Side-chain swaps in a nanobody against a DUF167 domain-containing protein

The target was the DUF167 domain-containing protein of Nitrogeniibacter aestuarii.

Target sequence: MQVSADEVVLRLHIQPGAKTSGFAGRHGDAMKLRLAAPPVDGKANKALLAYLADFCGLPKSRVELVSGHTSRAKRVRLSGLSVSGLERLKDLD

Starting nanobody, numbered sequentially along the chain: QVQLQESGGGLVQAGGSLTLSCAVSGLLFLINGVGWFRQAPGKEREFVAAIDLFSGSTYYTDSVKGRFTISRDNAKNTVFLQMNSLKPEDTAVYYCAALGSEADSSSRRPSRYNYWGQGTQVTVSS

Here is the predicted structure of the unmutated complex.
Amino acid sequence: MQVSADEVVLRLHIQPGAKTSGFAGRHGDAMKLRLAAPPVDGKANKALLAYLADFCGLPKSRVELVSGHTSRAKRVRLSGLSVSGLERLKDLD
Amino acid sequence: QVQLQESGGGLVQAGGSLTLSCAVSGLLFLINGVGWFRQAPGKEREFVAAIDLFSGSTYYTDSVKGRFTISRDNAKNTVFLQMNSLKPEDTAVYYCAALGSEADSSSRRPSRYNYWGQGTQVTVSS
């Protein structure tokens, strides 16, 4: 599997407390993500990073919260994203 | 996809001013920076300026510092390059490009940019 650019930073709007996790379209310049986790920052952030790692096919060590630890507006760094992982993100539109 | 469209190019006399615009559309959640590059005939594409869309940090090549200003319209997804005190050596095709990672000192390299516009000609006459 060929690796894409070193890193991509995602701009996300997080809605915790959902029944299931999933992307839910645009929220301004961000992509909305409904998250099956309680609206408690530590639990929501852990669930977010785990969801993105699984979605992108990355180990958790390559998924890092860059900003928004206590905000719904979050930025997450993905390192070593494969070509197929990047294409799955592009397909969210 | 991310789409970039440059505008504002044209012919201007030396010492004059010109403003380039870069309209960014599409998958904006993947974009964290915008850069301007230029390519003169017979030369390699060179870095001009970049802006981080989150922090607002800006980066310039030395030859344009004090003359060019990169900025962003907060209400629109448009990045501007204000070019003052233009010289004949500024003549080139100017390209805007979008950066998926945070902008930093390595944002001077064209290989860091994932998406490119088609370019707009700037010609500075003496």

All structures and binding effects here were computed rather than measured, and may be mistaken.

The first mutant of the nanobody was I31D/S101N. In CDR1, I31 grazed target R11, and in CDR3, S101 rested against target E7. The mutant ranked far worse than the starting design, which remained the baseline. It could not be placed reliably on the target, so neither swap could be singled out.

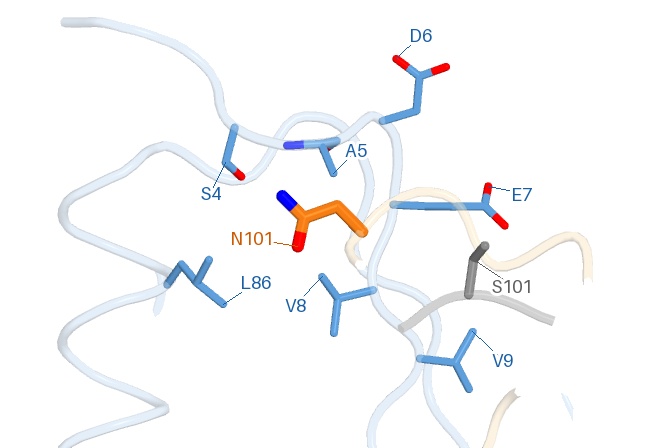
S101N near target D6, E7 and V8, overlaid on the baseline pose, with the old side chain gray, the new one orange and target residues blue. Each close-up shows one of several predicted models, with close polar atoms joined by dashes; some don't hold up in repeat predictions, and the text doesn't count them.

L28G/F29A trimmed two CDR1 side chains. Binder L28 lay against target D29, while F29 contacted target L10, R11, A30 and M31 and formed backbone hydrogen bonds with target R11 and D29. Predicted binding was far worse, and no dependable complex emerged. Removing so much nonpolar surface probably left the loop with little to hold it in place.

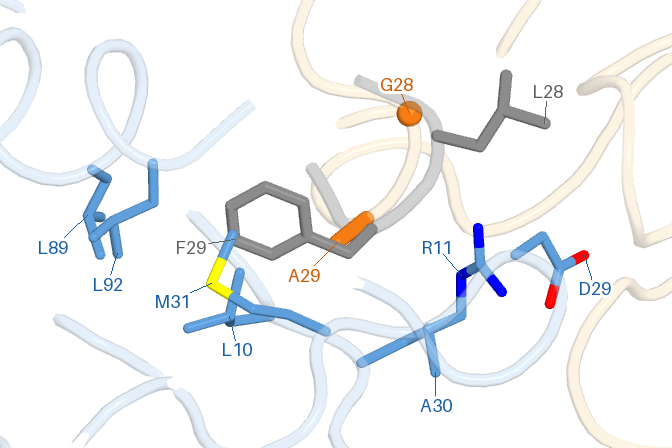
F29A and L28G with target L10, R11, D29 and M31.

G100H/E102T altered CDR3, where G100 shared a backbone hydrogen bond with target V9 and E102 formed salt bridges with target R75 and R77. The modelled interaction got stronger, and this mutant became the baseline. H100 kept the backbone bond and added contacts with target V8 and L86, whereas T102 only brushed target V9 and R75. Covering nonpolar surface with the histidine ring may have outweighed the lost salt bridges, which often contribute little when exposed to water, but the swaps were not tested separately.

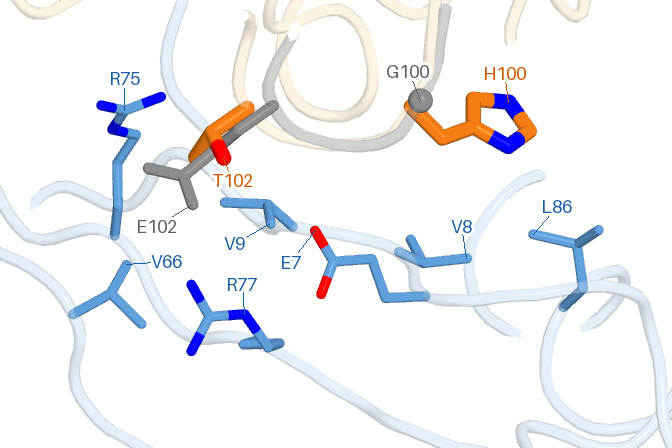
G100H and E102T with target V8, V9, R75, R77 and L86.

L28V/S101R replaced the leucine touching target D29 and the serine touching target E7. It underperformed the baseline in silico by a wide margin. V28 gave up the contact with target D29 and made a backbone hydrogen bond to target R11, while R101 hardly reached target E7. Binder N32 also lost its hydrogen bond to target R75. Placing opposite charges near each other had not produced a salt bridge.

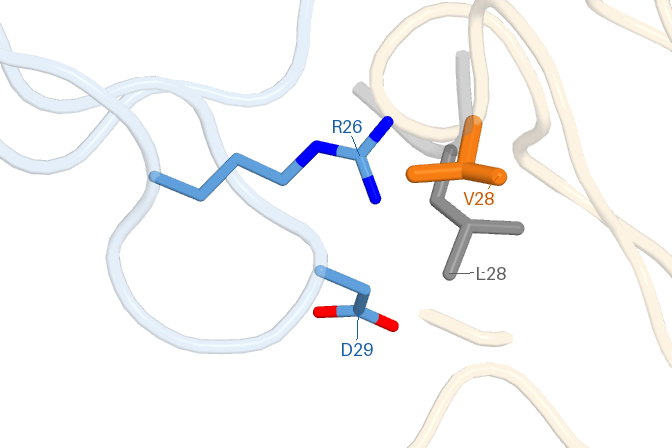
L28V beside target R26 and D29.

L99A/S101T shortened binder L99, which had no lasting contact with the target, and added a methyl group to the serine beside target E7. The ranking was essentially unchanged, so the baseline was kept. T101 touched target E7 as serine had, and A99 made no steady contact, although binder F54 lost touch with target S67. Both swaps appeared to be tolerated without adding anything useful.

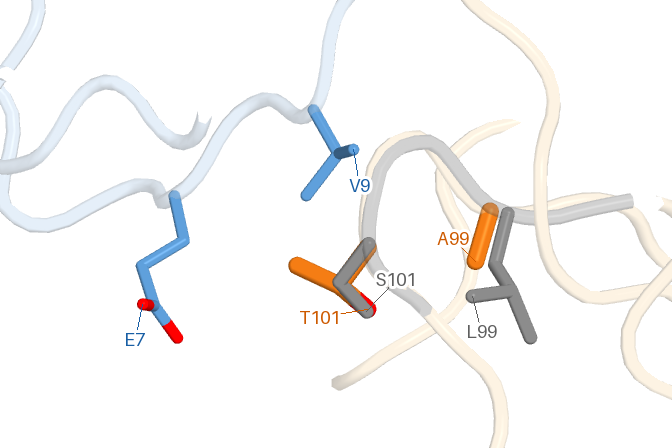
S101T and L99A with target E7 and V9.

In I31K/T102L, lysine replaced an isoleucine whose backbone now hydrogen-bonded to target R11, and leucine replaced the threonine that skimmed target V9 and R75. This mutant was expected to be a far weaker binder and had no well-defined position on the target. Repulsion between the lysine and target R11 was conceivable, but aspartate at 31 had also been part of a large decline, so losing the nonpolar isoleucine might have mattered more.

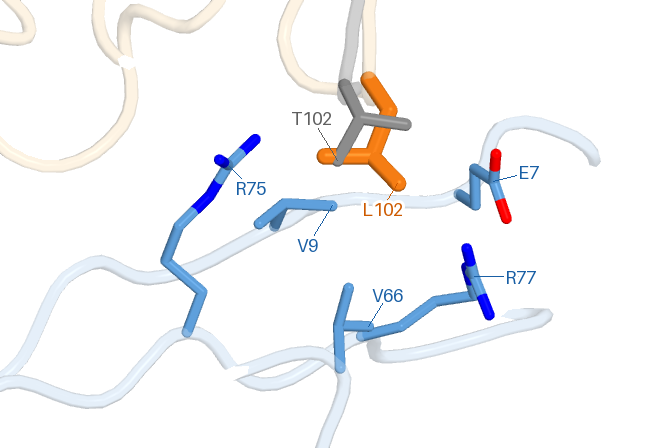
T102L near target E7, V9 and R75.

L27Y/F29V moved aromatic bulk along CDR1. Binder L27 lay against target K90 and D93, with a backbone hydrogen bond to the latter, and F29 sat among target L10, A30, M31 and L92. The mutant ranked worse. Y27 kept only the contact with target K90, while V29 left target L10, A30 and L92 and touched R26, M31 and D93. New hydrogen bonds formed along the loop, but they apparently could not replace a well-filled hydrophobic site.

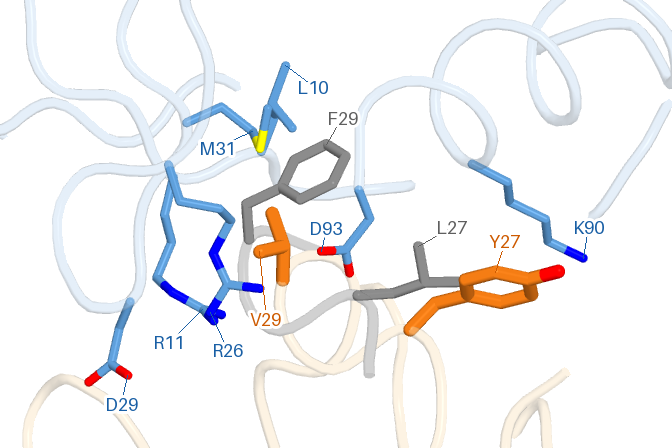
F29V and L27Y with target L10, R11, M31, K90 and D93.

F29R/S101D put a positive charge in place of the ring lying against target L10 and M31, and a negative one in place of the serine next to target E7. The modelled interaction weakened sharply, leaving no credible arrangement of the two proteins. Either swap could have been costly, since arginine is hard to bury among nonpolar groups and aspartate would tend to repel the target's glutamate.

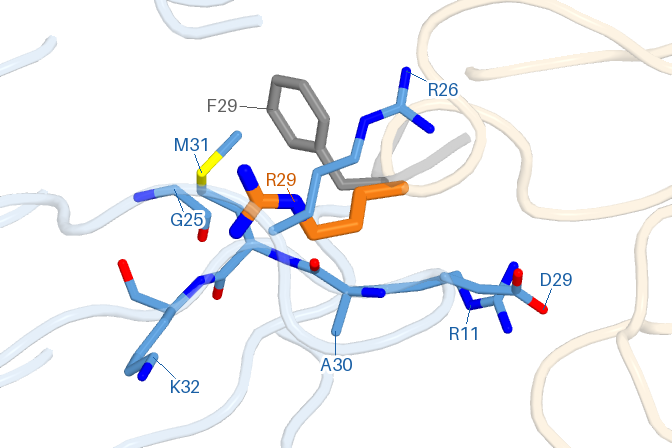
F29R near target R11, R26, D29 and M31, overlaid on the baseline pose.

F29E/S101N brought glutamate to the phenylalanine's site by target L10 and M31, and asparagine to the serine's site by target E7. It was predicted to bind far worse, and its placement was uncertain. Although target R11 was nearby, the cost of stripping water from a carboxylate in these nonpolar surroundings may have exceeded any attraction.

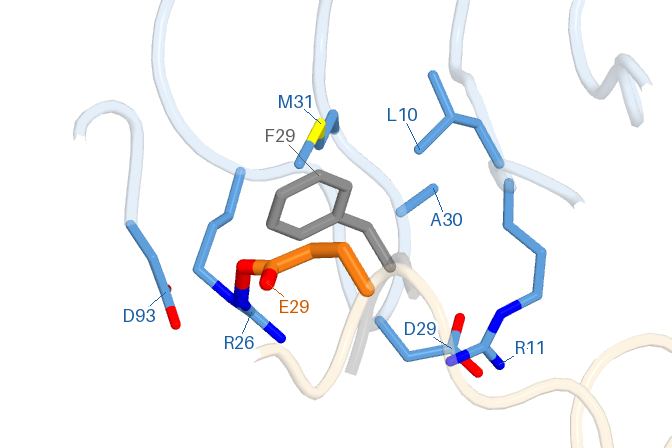
F29E with target L10, R11, R26 and M31.

F29L/S101R kept a hydrophobic side chain at the position facing target L10 and M31, while again exchanging the serine at target E7 for arginine. It ranked far below the baseline and gave no trustworthy complex. R101 had already appeared in a large decline, so this result said little about leucine itself.

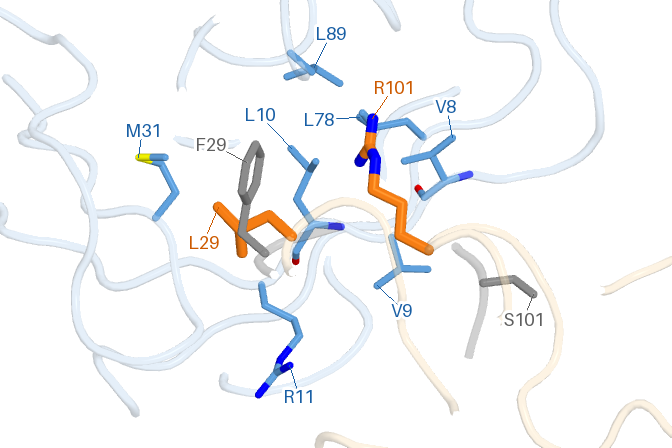
F29L and S101R with target V8, V9, L10 and M31, overlaid on the baseline pose.

F29L/Y115S paired the same replacement of the ring at target L10 and M31 with a swap of CDR3 residue Y115, which only lightly touched target K90. Predicted binding again fell steeply, with no reliable placement. Because Y115 made so little contact, the result suggested that position 29 needed the size and flat shape of a ring, though the tyrosine could also have been supporting its own loop.

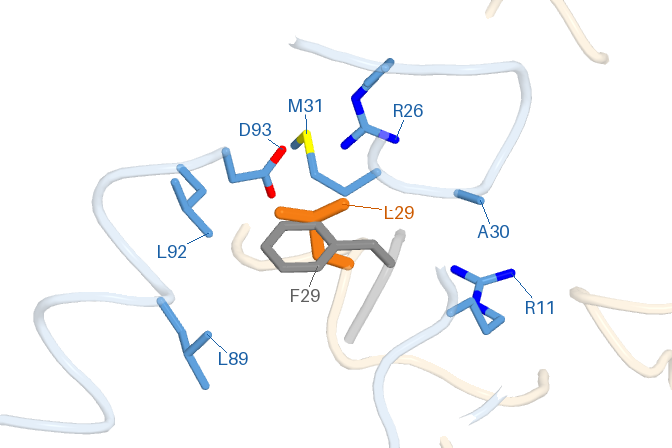
F29L with target A30, M31, L89 and L92.

L28S/H100K changed the leucine against target D29 and the histidine covering target V8 and L86. The mutant underperformed badly in silico. S28 made a backbone hydrogen bond to target R11, and K100 retained the backbone bond with target V9, but the side-chain contacts of both positions disappeared. A flexible, charged lysine was probably a poor cover for the nonpolar patch, although shortening L28 could have contributed as well.

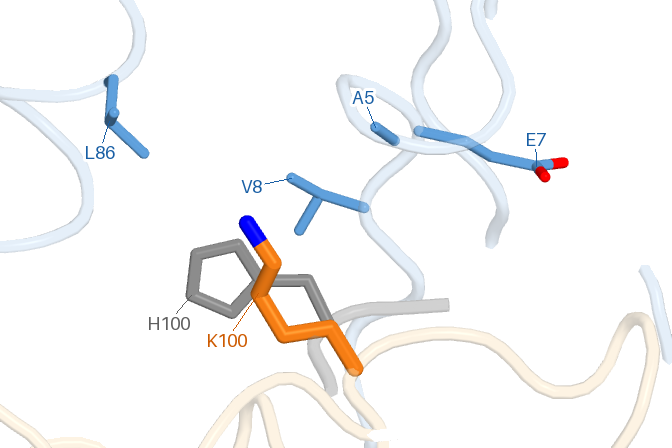
H100K with target E7, V8 and L86.

L30N/S55N introduced asparagine at binder L30, which leaned on target K90, and at S55 in CDR2, which made no persistent contact. A far weaker binder was expected, and the complex could not be modelled with confidence. L30 was the likelier cause, since a leucine can lie along the hydrocarbon stem of a lysine in a way that a short polar amide cannot.

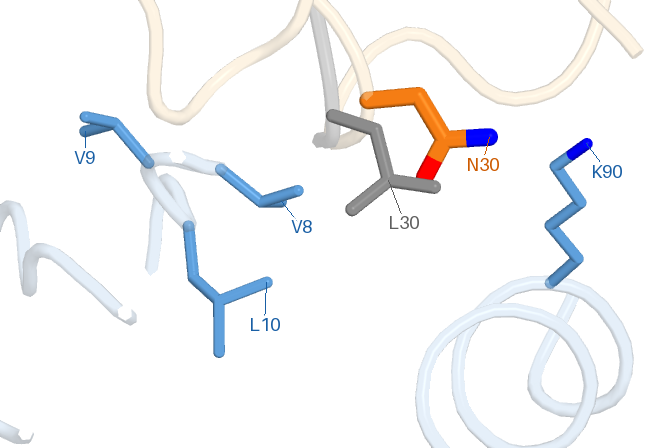
L30N near target V8, L10 and K90, overlaid on the baseline pose.

L99A/S101M again shortened the noncontacting L99, this time with methionine replacing the serine at target E7. The mutant outperformed the baseline in silico and took its place. M101 reached target D6, while A99 still made no steady contact. Binder L30 gained contact with target L86 and F29 with target R11, although N32 lost its hydrogen bond to target R75. Since L99A/S101T had made little difference, the gain pointed to methionine, whose long, flexible chain may have let the interface settle more favorably.

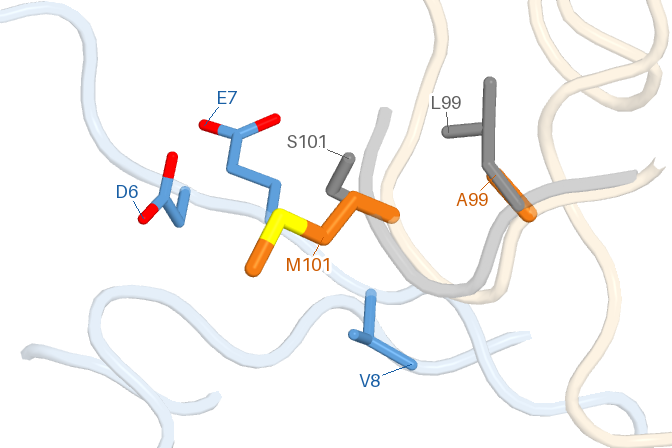
S101M and L99A with target D6, E7 and V8, with the earlier binder overlaid on the mutant's pose.

N32T/T102I altered two polar contacts. Binder N32 touched target V9 and hydrogen-bonded to its backbone, and T102 now bonded to the backbone of target E7 through both its main chain and its hydroxyl. The modelled interaction became much weaker. T32 kept a hydrogen bond to target V9, but I102 only skimmed target D6 and E7. The binder shifted, drawing its L27 away from target K90 and D93. Losing the bonds at 102 may have loosened its hold along the target's strand.

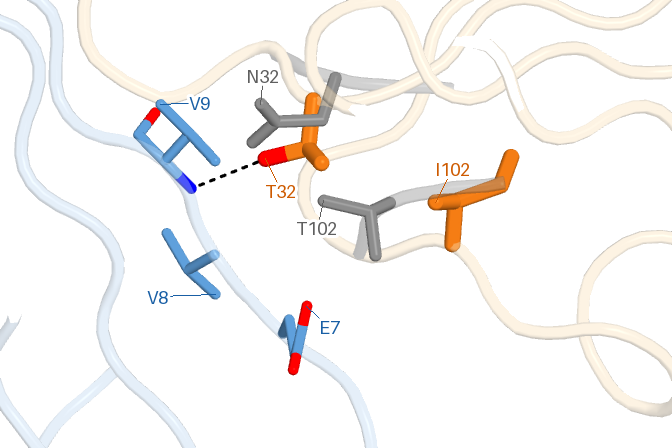
T102I and N32T with target E7, V8 and V9.

N32R/F54W enlarged the asparagine bonded to target V9 and the CDR2 phenylalanine resting on target V9, V66 and R75. This mutant ranked far worse, with no convincing binding arrangement. Two bulkier side chains may have crowded the same stretch of strand, and the arginine would also have added positive charge near target R11 and R75.

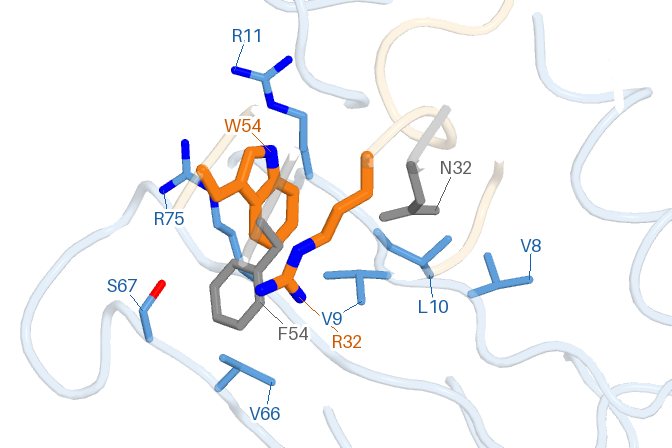
F54W and N32R with target V9, R11, V66 and R75.

F29Y/L30M added a hydroxyl to the ring among target L10, R11, A30, M31 and L92, and replaced the leucine now touching target L86, L89 and K90. The mutant was predicted to bind worse. Y29 hydrogen-bonded to the backbone of target L89, K90 and D93 but lost contact with L10, and M30 traded target L86 for V8. Binder F54 also left target V9 and V66. The added polar contacts seemingly did not repay the disturbed hydrophobic fit.

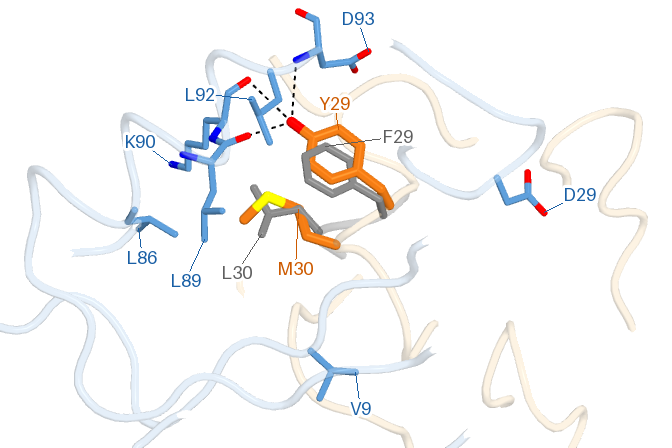
F29Y and L30M with target L86, L89, K90, L92 and D93.

L27F/T102L replaced the leucine against target K90 and D93 and the threonine bonded to target E7. It was expected to be a weaker binder than the baseline. F27 contacted target R26, A30, M31 and D93, giving up K90 and the backbone bond to D93. L102 kept the main-chain bond with target E7 and touched target V8 and V9, but lacked the hydroxyl. The binder's framework residues A75 and K76 also lost backbone bonds to target R11. The larger side chains may have cost more in hydrogen bonding than they gained in contact.

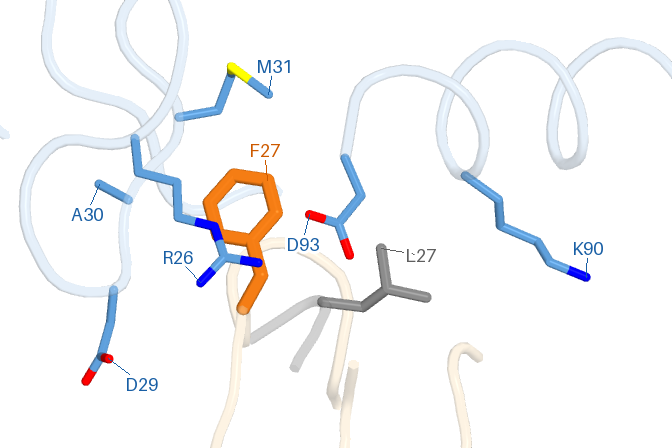
L27F with target R26, A30, M31, K90 and D93.

The best design overall carried L99A/G100H/S101M/E102T. It ranked far better than the start, and its interface was predicted with confidence.

Final sequence: QVQLQESGGGLVQAGGSLTLSCAVSGLLFLINGVGWFRQAPGKEREFVAAIDLFSGSTYYTDSVKGRFTISRDNAKNTVFLQMNSLKPEDTAVYYCAAAHMTADSSSRRPSRYNYWGQGTQVTVSS

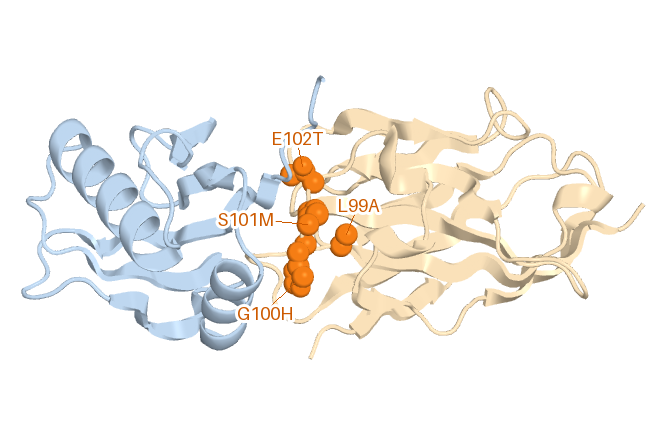
The final complex, with the target pale blue, the binder pale orange and side chains that differ from the start shown as orange spheres.

Against this target, the predictions favored a hydrophobic CDR1 centered on phenylalanine at 29, seated among target L10, A30, M31 and L92. Around it they favored leucines at 27, 28 and 30, meeting target D29, D93 and the helix bearing L86, L89 and K90, and isoleucine at 31. Along the target's strand, the preferred design had binder N32 bonded to the backbone of V9 and binder F54 covering V9, V66 and R75. In CDR3, it had histidine at 100 against target L86 and K90, methionine at 101 by target D6, and threonine at 102 bonded to the backbone of target E7.

The predictions disfavored smaller, polar or charged replacements at 29, shorter residues at 28, aromatic rings at 27, extra bulk at 32 and 54, and new charges at 31, 100 or 101. Because every mutant carried a pair of swaps, these preferences for single positions remained inferences. Overall, close nonpolar contact and hydrogen bonds to the target's backbone were favored over attempts at pairing with its surface charges.